# Side-chain substitutions in a nanobody designed against Sen15

The starting design was a 124-residue nanobody (VHH) directed against a Saccharomycetaceae protein containing a tRNA-splicing endonuclease subunit Sen15 domain. All structures and outcomes here were computed rather than measured, and real binding may differ.

Target sequence: MPIDGDAGSIVTLVRNNLAHYQLWADVVISDRTMAWRDQTLCLITGRPTQKLSHDDEDEIATEYVLPVEMSQYKGGYVTLECLDKVFDQLCPTTAKRLTLAIVNDDGTVAFYFVYKGLHKPKRN

Starting nanobody: QVQLVESGGGLVQAGGSLRLSCAASGRTFSLNSMGWFRRAPGKEREFVATILLGPGIPFYTDSVKGRFTISRDHAKNTVSLQMNSLRPEDTAVYYCAALRADEIRFYDDDYDYWGQGTRVTVSA

The two are predicted to dock like this:
Amino acid sequence: MPIDGDAGSIVTLVRNNLAHYQLWADVVISDRTMAWRDQTLCLITGRPTQKLSHDDEDEIATEYVLPVEMSQYKGGYVTLECLDKVFDQLCPTTAKRLTLAIVNDDGTVAFYFVYKGLHKPKRN
Amino acid sequence: QVQLVESGGGLVQAGGSLRLSCAASGRTFSLNSMGWFRRAPGKEREFVATILLGPGIPFYTDSVKGRFTISRDHAKNTVSLQMNSLRPEDTAVYYCAALRADEIRFYDDDYDYWGQGTRVTVSA
Repeated sequence: MPIDGDAGSIVTLVRNNLAHYQLWADVVISDRTMAWRDQTLCLITGRPTQKLSHDDEDEIATEYVLPVEMSQYKGGYVTLECLDKVFDQLCPTTAKRLTLAIVNDDGTVAFYFVYKGLHKPKRN
Repeated sequence: QVQLVESGGGLVQAGGSLRLSCAASGRTFSLNSMGWFRRAPGKEREFVATILLGPGIPFYTDSVKGRFTISRDHAKNTVSLQMNSLRPEDTAVYYCAALRADEIRFYDDDYDYWGQGTRVTVSA
């Protein structure tokens, strides 16, 4: 089954950004989906070319990317509950974070980490 | 390094509204998000809302979505929490918090800077 009825354009846009501009390896649009309100969500997975945070271990792990249109945030429709369900339904239990990919009206993409759980790991 | 000052707390009847404000001073260019937590009597401090200062994207806990609106002003050094349809269970000390990391976080020990708090009392 093709992914959901979301605008495939933002999922494809982020996939292309990761594969062709960020040059991540193994970039795949996951066929797992989750309903949220009147929308269907899916993730993109891939391996960056280098660690994304200085706190990460040196070995490159698969990242989980949630594409979202800027307009979806009007009124705050993406809540803590939404993100908890994304972790629960679309990520392996071992995933410590996901990357929120926010697509602006001009097609530019901004990326933000969202960490799973009640406490972040201690930092040095 | 960064100081946060809340204002706007007070006593209000159930169904009423209050607007909290938080002004940041000092090395504010290092901040990526600001938000609000609250502590009800006898309870642990809990996340209410946060906003990414750059793009102005808000995130809420579910219990306040649709009733509370977090916003930033154009200077990006002040955030506000418009609280509508207040209920007695919203009674708490409300704390402004700020985060340097370019990350979305929902737990109090994730945040770098804190205000002293402003008391909100909602009478039945």

Residues are numbered sequentially along each chain, not by an antibody scheme. In the nanobody's CDR2 loop, Leu52 and Pro55 rested on target Tyr112, while Ile57 and Phe59 lay around target Tyr73. Framework residues sat near target Thr79 to Glu81. CDR3 ran beside the target strand from Tyr112 to Tyr115 and reached toward target Lys120 and Arg123.

## CDR3 beside the target strand

The first candidate had glycine in place of Glu103, which lay against target Phe113 and Tyr115 and formed a salt bridge with Arg123. Predicted affinity was far higher, and this became the best design so far. Glycine only grazed the two rings, but elsewhere binder Pro58 gained a backbone hydrogen bond to target Tyr73. Glycine's flexibility may have let the nanobody settle more comfortably, outweighing the lost salt bridge.

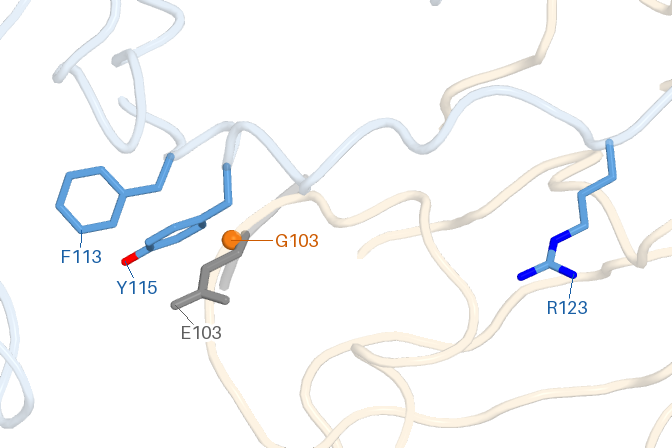
Glycine (orange) in place of Glu103 (gray), with target Phe113, Tyr115 and Arg123 in blue. Dashes in these pictures mark polar contacts in a single prediction; the text follows the consensus of the predictions, so the two can differ.

## CDR2 and the target tyrosines

With Gly103 retained, the next candidate put glutamate in place of Ile57, which now touched target Tyr73 and Tyr112. It was predicted to bind far worse. Glutamate stayed on Tyr112 and formed a salt bridge with target Lys74, but left Tyr73. A charge was probably costly on this largely nonpolar patch.

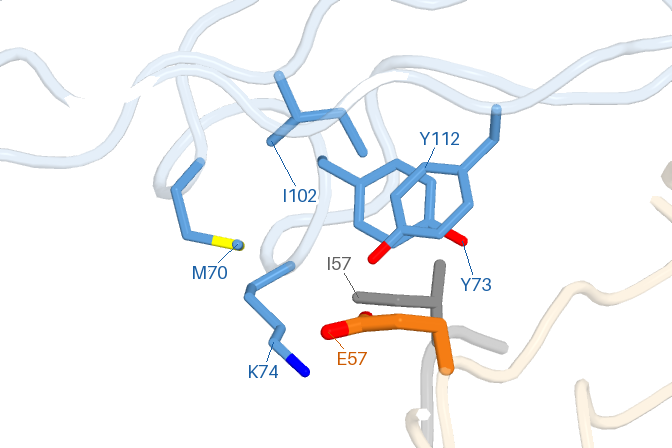
Glutamate in place of Ile57, near target Tyr73, Lys74 and Tyr112.

Tyrosine in place of Ile57, against the same two rings, left predicted binding about unchanged, so isoleucine stayed. Tyrosine additionally reached target Met70 and Ile102, but binder Phe59 moved off target Thr79, Leu80 and Leu83. The gains and losses may have cancelled.

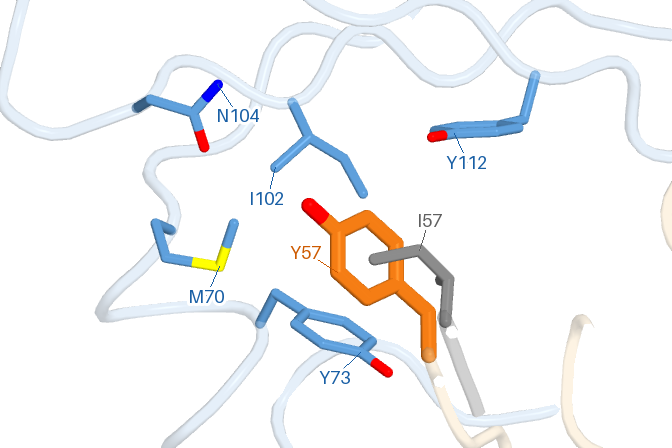
Tyrosine in place of Ile57, among target Met70, Tyr73, Ile102 and Tyr112.

Another candidate carried leucine in place of Pro55, which rested on target Tyr112. Predicted affinity was far lower. No reliable bound arrangement emerged, so contacts could not explain the loss, though proline's rigid ring may have been holding the loop in shape.

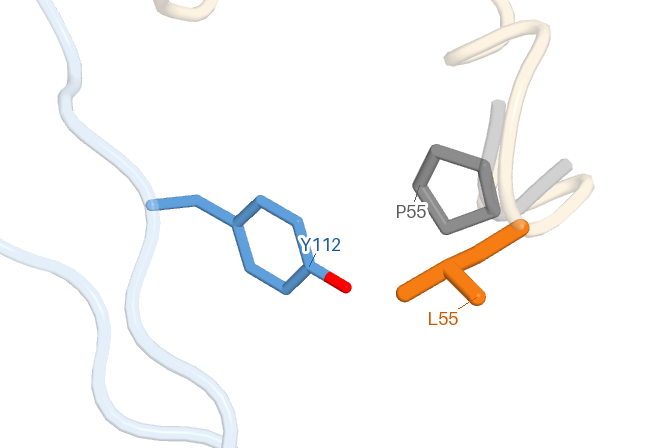
Leucine in place of Pro55, beside target Tyr112.

## CDR3 along target Phe113 to Tyr115

Isoleucine went in place of Arg105, which leaned on target Tyr115. Predicted binding was greatly reduced, and the nanobody's position on the target became uncertain. Arginine's long chain and flat, charged tip can lie along an aromatic ring, something a short, branched side chain probably could not reproduce.

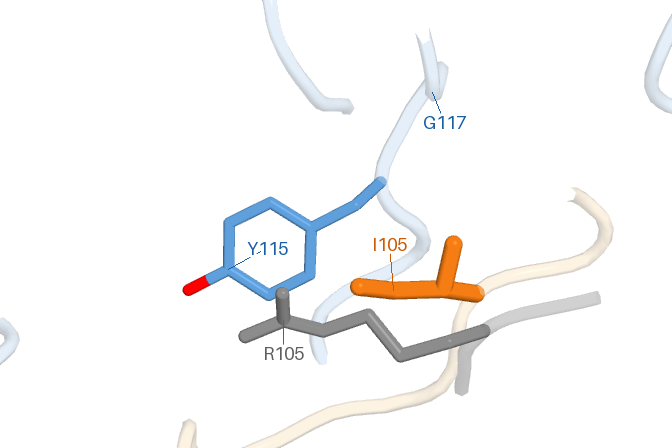
Isoleucine in place of Arg105, with target Tyr115 and Gly117.

The next substitution was leucine in place of Asp102, which only brushed target Ser53, Phe113 and Tyr115. This candidate was predicted to bind worse. Leucine made just a glancing contact with Tyr115, and binder Asp62 lost its hydrogen bond to the backbone of target Glu81. The added nonpolar surface apparently found little to cover.

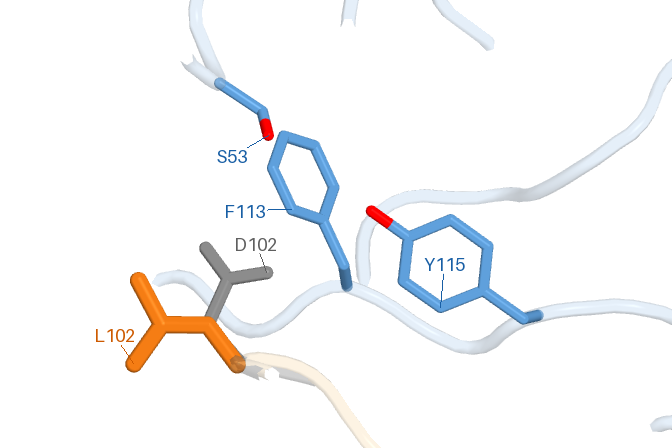
Leucine in place of Asp102, near target Ser53, Phe113 and Tyr115.

Glycine was then tried in place of Ile104, whose side chain sat on target Val114 and whose backbone hydrogen-bonded to that of Phe113 and Tyr115. Predicted affinity was much lower, with no dependable model of the complex. Isoleucine favors an extended backbone, so glycine probably removed both nonpolar contact and support for this strand pairing.

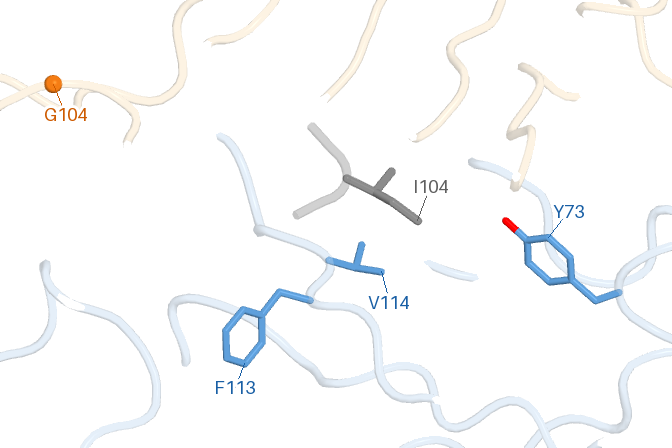
Glycine in place of Ile104, overlaid on the earlier design's pose, with target Tyr73, Phe113 and Val114.

## The nonpolar face of CDR2

Leucine in place of Ile57 changed the branching of the side chain on target Tyr73 and Tyr112. Predicted binding was improved, and Leu57 joined Gly103 in the best design so far. Leucine kept both tyrosines and also reached target Ile102. Unlike tyrosine, it did so without shifting binder Phe59, which may explain the benefit.

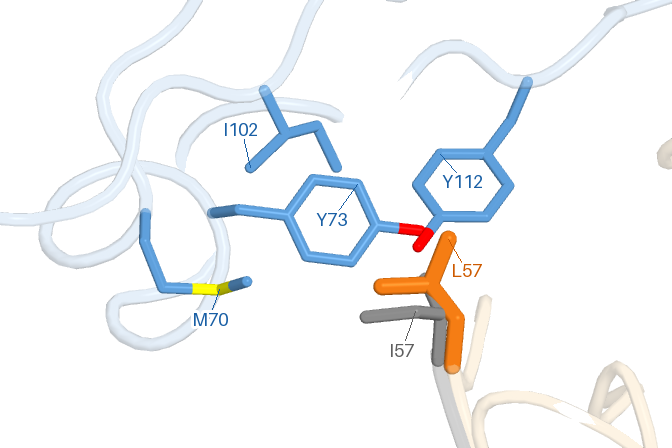
Leucine in place of Ile57, among target Met70, Tyr73, Ile102 and Tyr112.

The following candidate had valine in place of Leu52, another partner of target Tyr112. Its predicted affinity was lower. Valine held no consistent contact with the target, probably because it was too short to reach the ring.

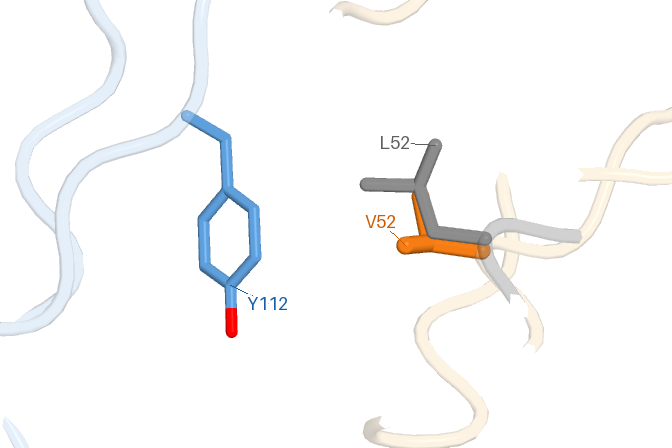
Valine in place of Leu52, with target Tyr112.

Phenylalanine in place of Leu57, which touched target Tyr73, Ile102 and Tyr112, gave a candidate predicted to bind worse. The ring kept those partners and added Met70, but binder Phe59 moved from target Thr79, Leu80 and Leu83 toward Tyr73 and Leu100. As with tyrosine, extra bulk seemed to come at a neighbor's expense.

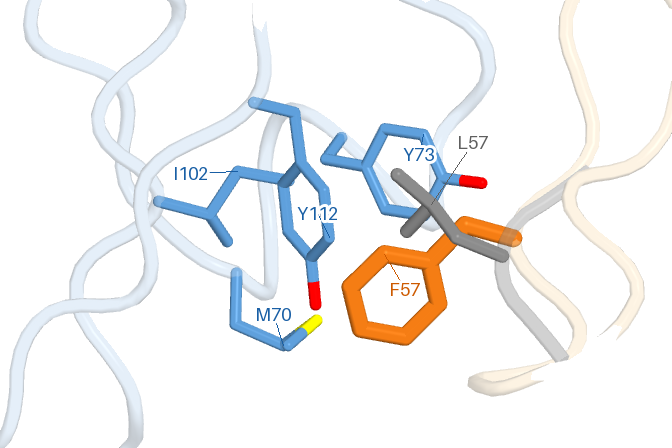
Phenylalanine in place of Leu57, among target Met70, Tyr73, Ile102 and Tyr112.

Tyrosine in place of Phe59 added a hydroxyl to the ring nestled among target Val78, Thr79, Leu80 and Leu83. Predicted binding was sharply reduced. Tyrosine kept these contacts and hydrogen-bonded to the backbone of Thr79 and Leu80, while binder Asp62 lost its own bond to Leu80. The hydroxyl may have paid the cost of leaving water only to displace an existing partner.

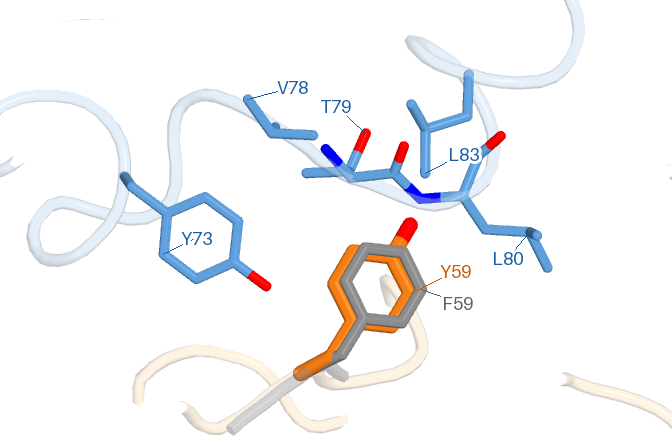
Tyrosine in place of Phe59, with target Val78, Thr79, Leu80 and Leu83.

## Both loops around the target strand

Alanine went in place of Tyr107, a CDR3 residue lying against target Gly117. Predicted affinity was higher, and Ala107 was carried forward with Leu57 and Gly103. Alanine had no lasting target contact, but binder Phe59 gained target Tyr73, and binder Asp62 settled against target Leu80 while losing a hydrogen bond to Thr79. Removing a bulky peripheral ring may have eased the fit, although the contacts gave no clear explanation.

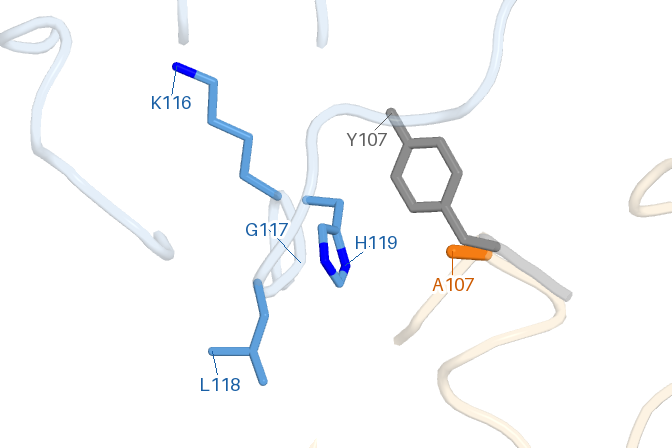
Alanine in place of Tyr107, near target Lys116, Gly117, Leu118 and His119.

Next came phenylalanine in place of Leu52, on target Tyr112. The candidate was predicted to bind much worse. Phenylalanine still touched Tyr112, but binder Phe59 lost target Tyr73 and binder Lys65 lost target Thr79. The larger ring may have nudged the rest of the interface out of position.

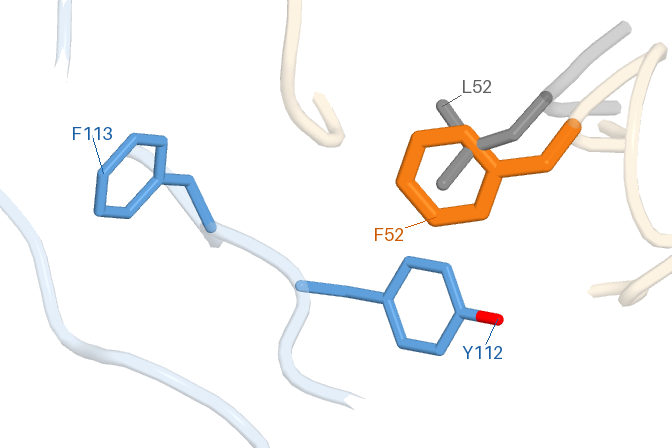
Phenylalanine in place of Leu52, beside target Tyr112 and Phe113.

Tyrosine was tried in place of Asp102, which by now rested on target Phe113. Predicted binding was reduced. The ring skimmed target Phe111, Tyr112, Phe113 and Tyr115 without settling on any. Together with the leucine result, this suggested there was no pocket here for a larger, less polar group.

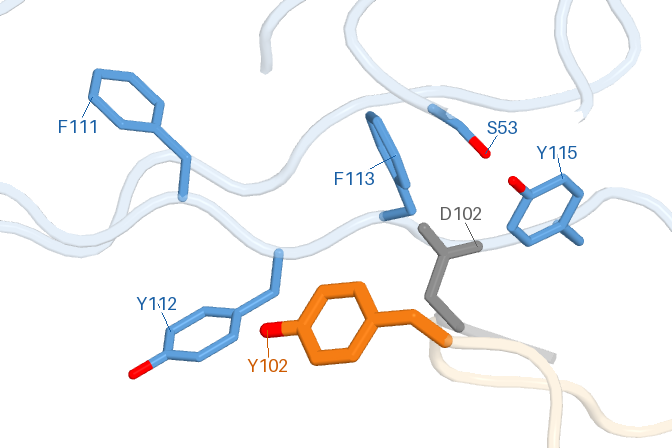
Tyrosine in place of Asp102, near target Phe111, Tyr112, Phe113 and Tyr115.

Valine in place of Ile104 shortened the residue that touched target Val114 and paired with the backbone of Phe113 and Tyr115. Predicted affinity was lower. Valine preserved those interactions, but binder Phe59 slipped off target Val78, Thr79 and Leu80. Isoleucine's extra carbon may have helped seat the whole nanobody.

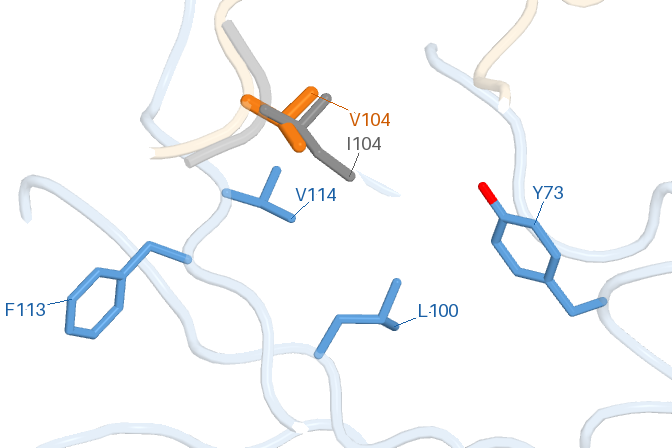
Valine in place of Ile104, with target Tyr73, Leu100, Phe113 and Val114.

With isoleucine in place of Leu52, again at target Tyr112, predicted binding was essentially unchanged, and leucine stayed. Isoleucine maintained the contact, suggesting that size mattered more than branching at this position.

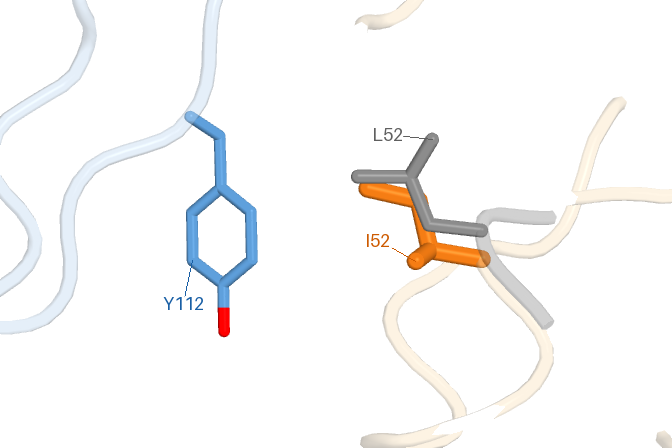
Isoleucine in place of Leu52, beside target Tyr112.

Isoleucine in place of Leu57, which lay on target Tyr73, Ile102 and Tyr112, restored the starting residue. Predicted affinity was far lower than for the best design so far. The contact with target Ile102 disappeared, and binder Asp62 shifted from target Leu80 toward Thr79 and Glu81. Here branching did seem to matter, probably by setting the side chain's reach.

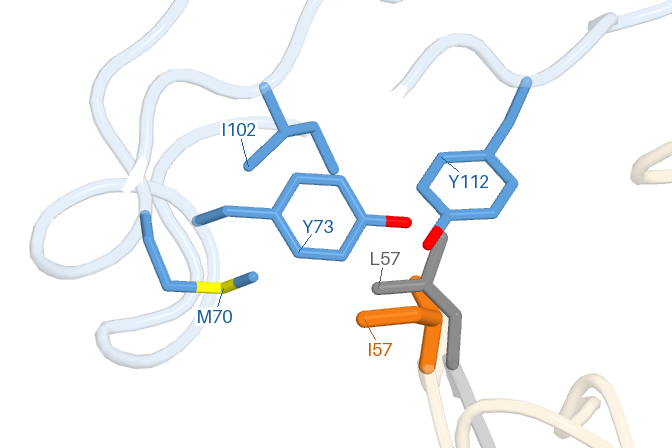
Isoleucine in place of Leu57, among target Met70, Tyr73, Ile102 and Tyr112.

Tyrosine in place of Ile104 enlarged the residue that paired with the target strand and covered Val114. This candidate was predicted to bind far worse and could not be placed reliably on the target. The ring was probably too large to fit while the backbones stayed paired.

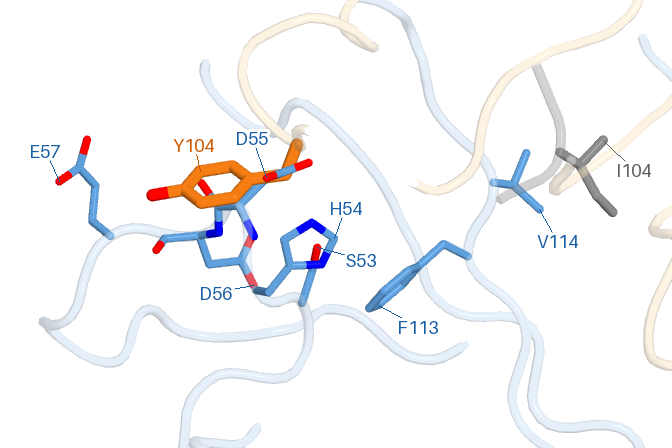
Tyrosine in place of Ile104, overlaid on the earlier design's pose, with target Ser53 to Glu57, Phe113 and Val114.

## The whole interface

The best design overall combined leucine in place of Ile57, glycine in place of Glu103 and alanine in place of Tyr107. It was predicted to bind far better than the starting design, with a confidently modelled interface.

Final nanobody: QVQLVESGGGLVQAGGSLRLSCAASGRTFSLNSMGWFRRAPGKEREFVATILLGPGLPFYTDSVKGRFTISRDHAKNTVSLQMNSLRPEDTAVYYCAALRADGIRFADDDYDYWGQGTRVTVSA

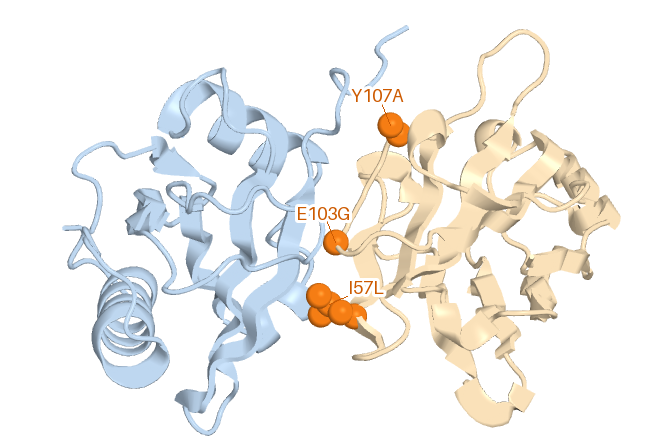
The final complex, with the target pale blue, the nanobody pale orange and the side chains that differ from the start as orange spheres.

For CDR2, the predictions favored closely fitted nonpolar residues: leucine or isoleucine at 52 and proline at 55 on target Tyr112, leucine at 57 spanning target Tyr73, Ile102 and Tyr112, and phenylalanine at 59 against target Leu80 and Leu83. Nearby, binder Asp62 hydrogen-bonded to the target backbone and binder Phe106 covered target Leu80, Leu83 and Val114, though neither was varied.

For CDR3, they favored isoleucine at 104 to pair with the target strand, arginine at 105 on target Tyr115, and compact residues around them: aspartate at 102, glycine at 103 and alanine at 107.

They disfavored a negative charge at 57, a hydroxyl on the ring at 59, bulk at 102, and either shrinking or enlarging 52 and 104. Aromatic rings at 57 also fell short of leucine. Across the series, predicted affinity appeared to depend more on how well the side chains fitted together than on added salt bridges or hydrogen bonds.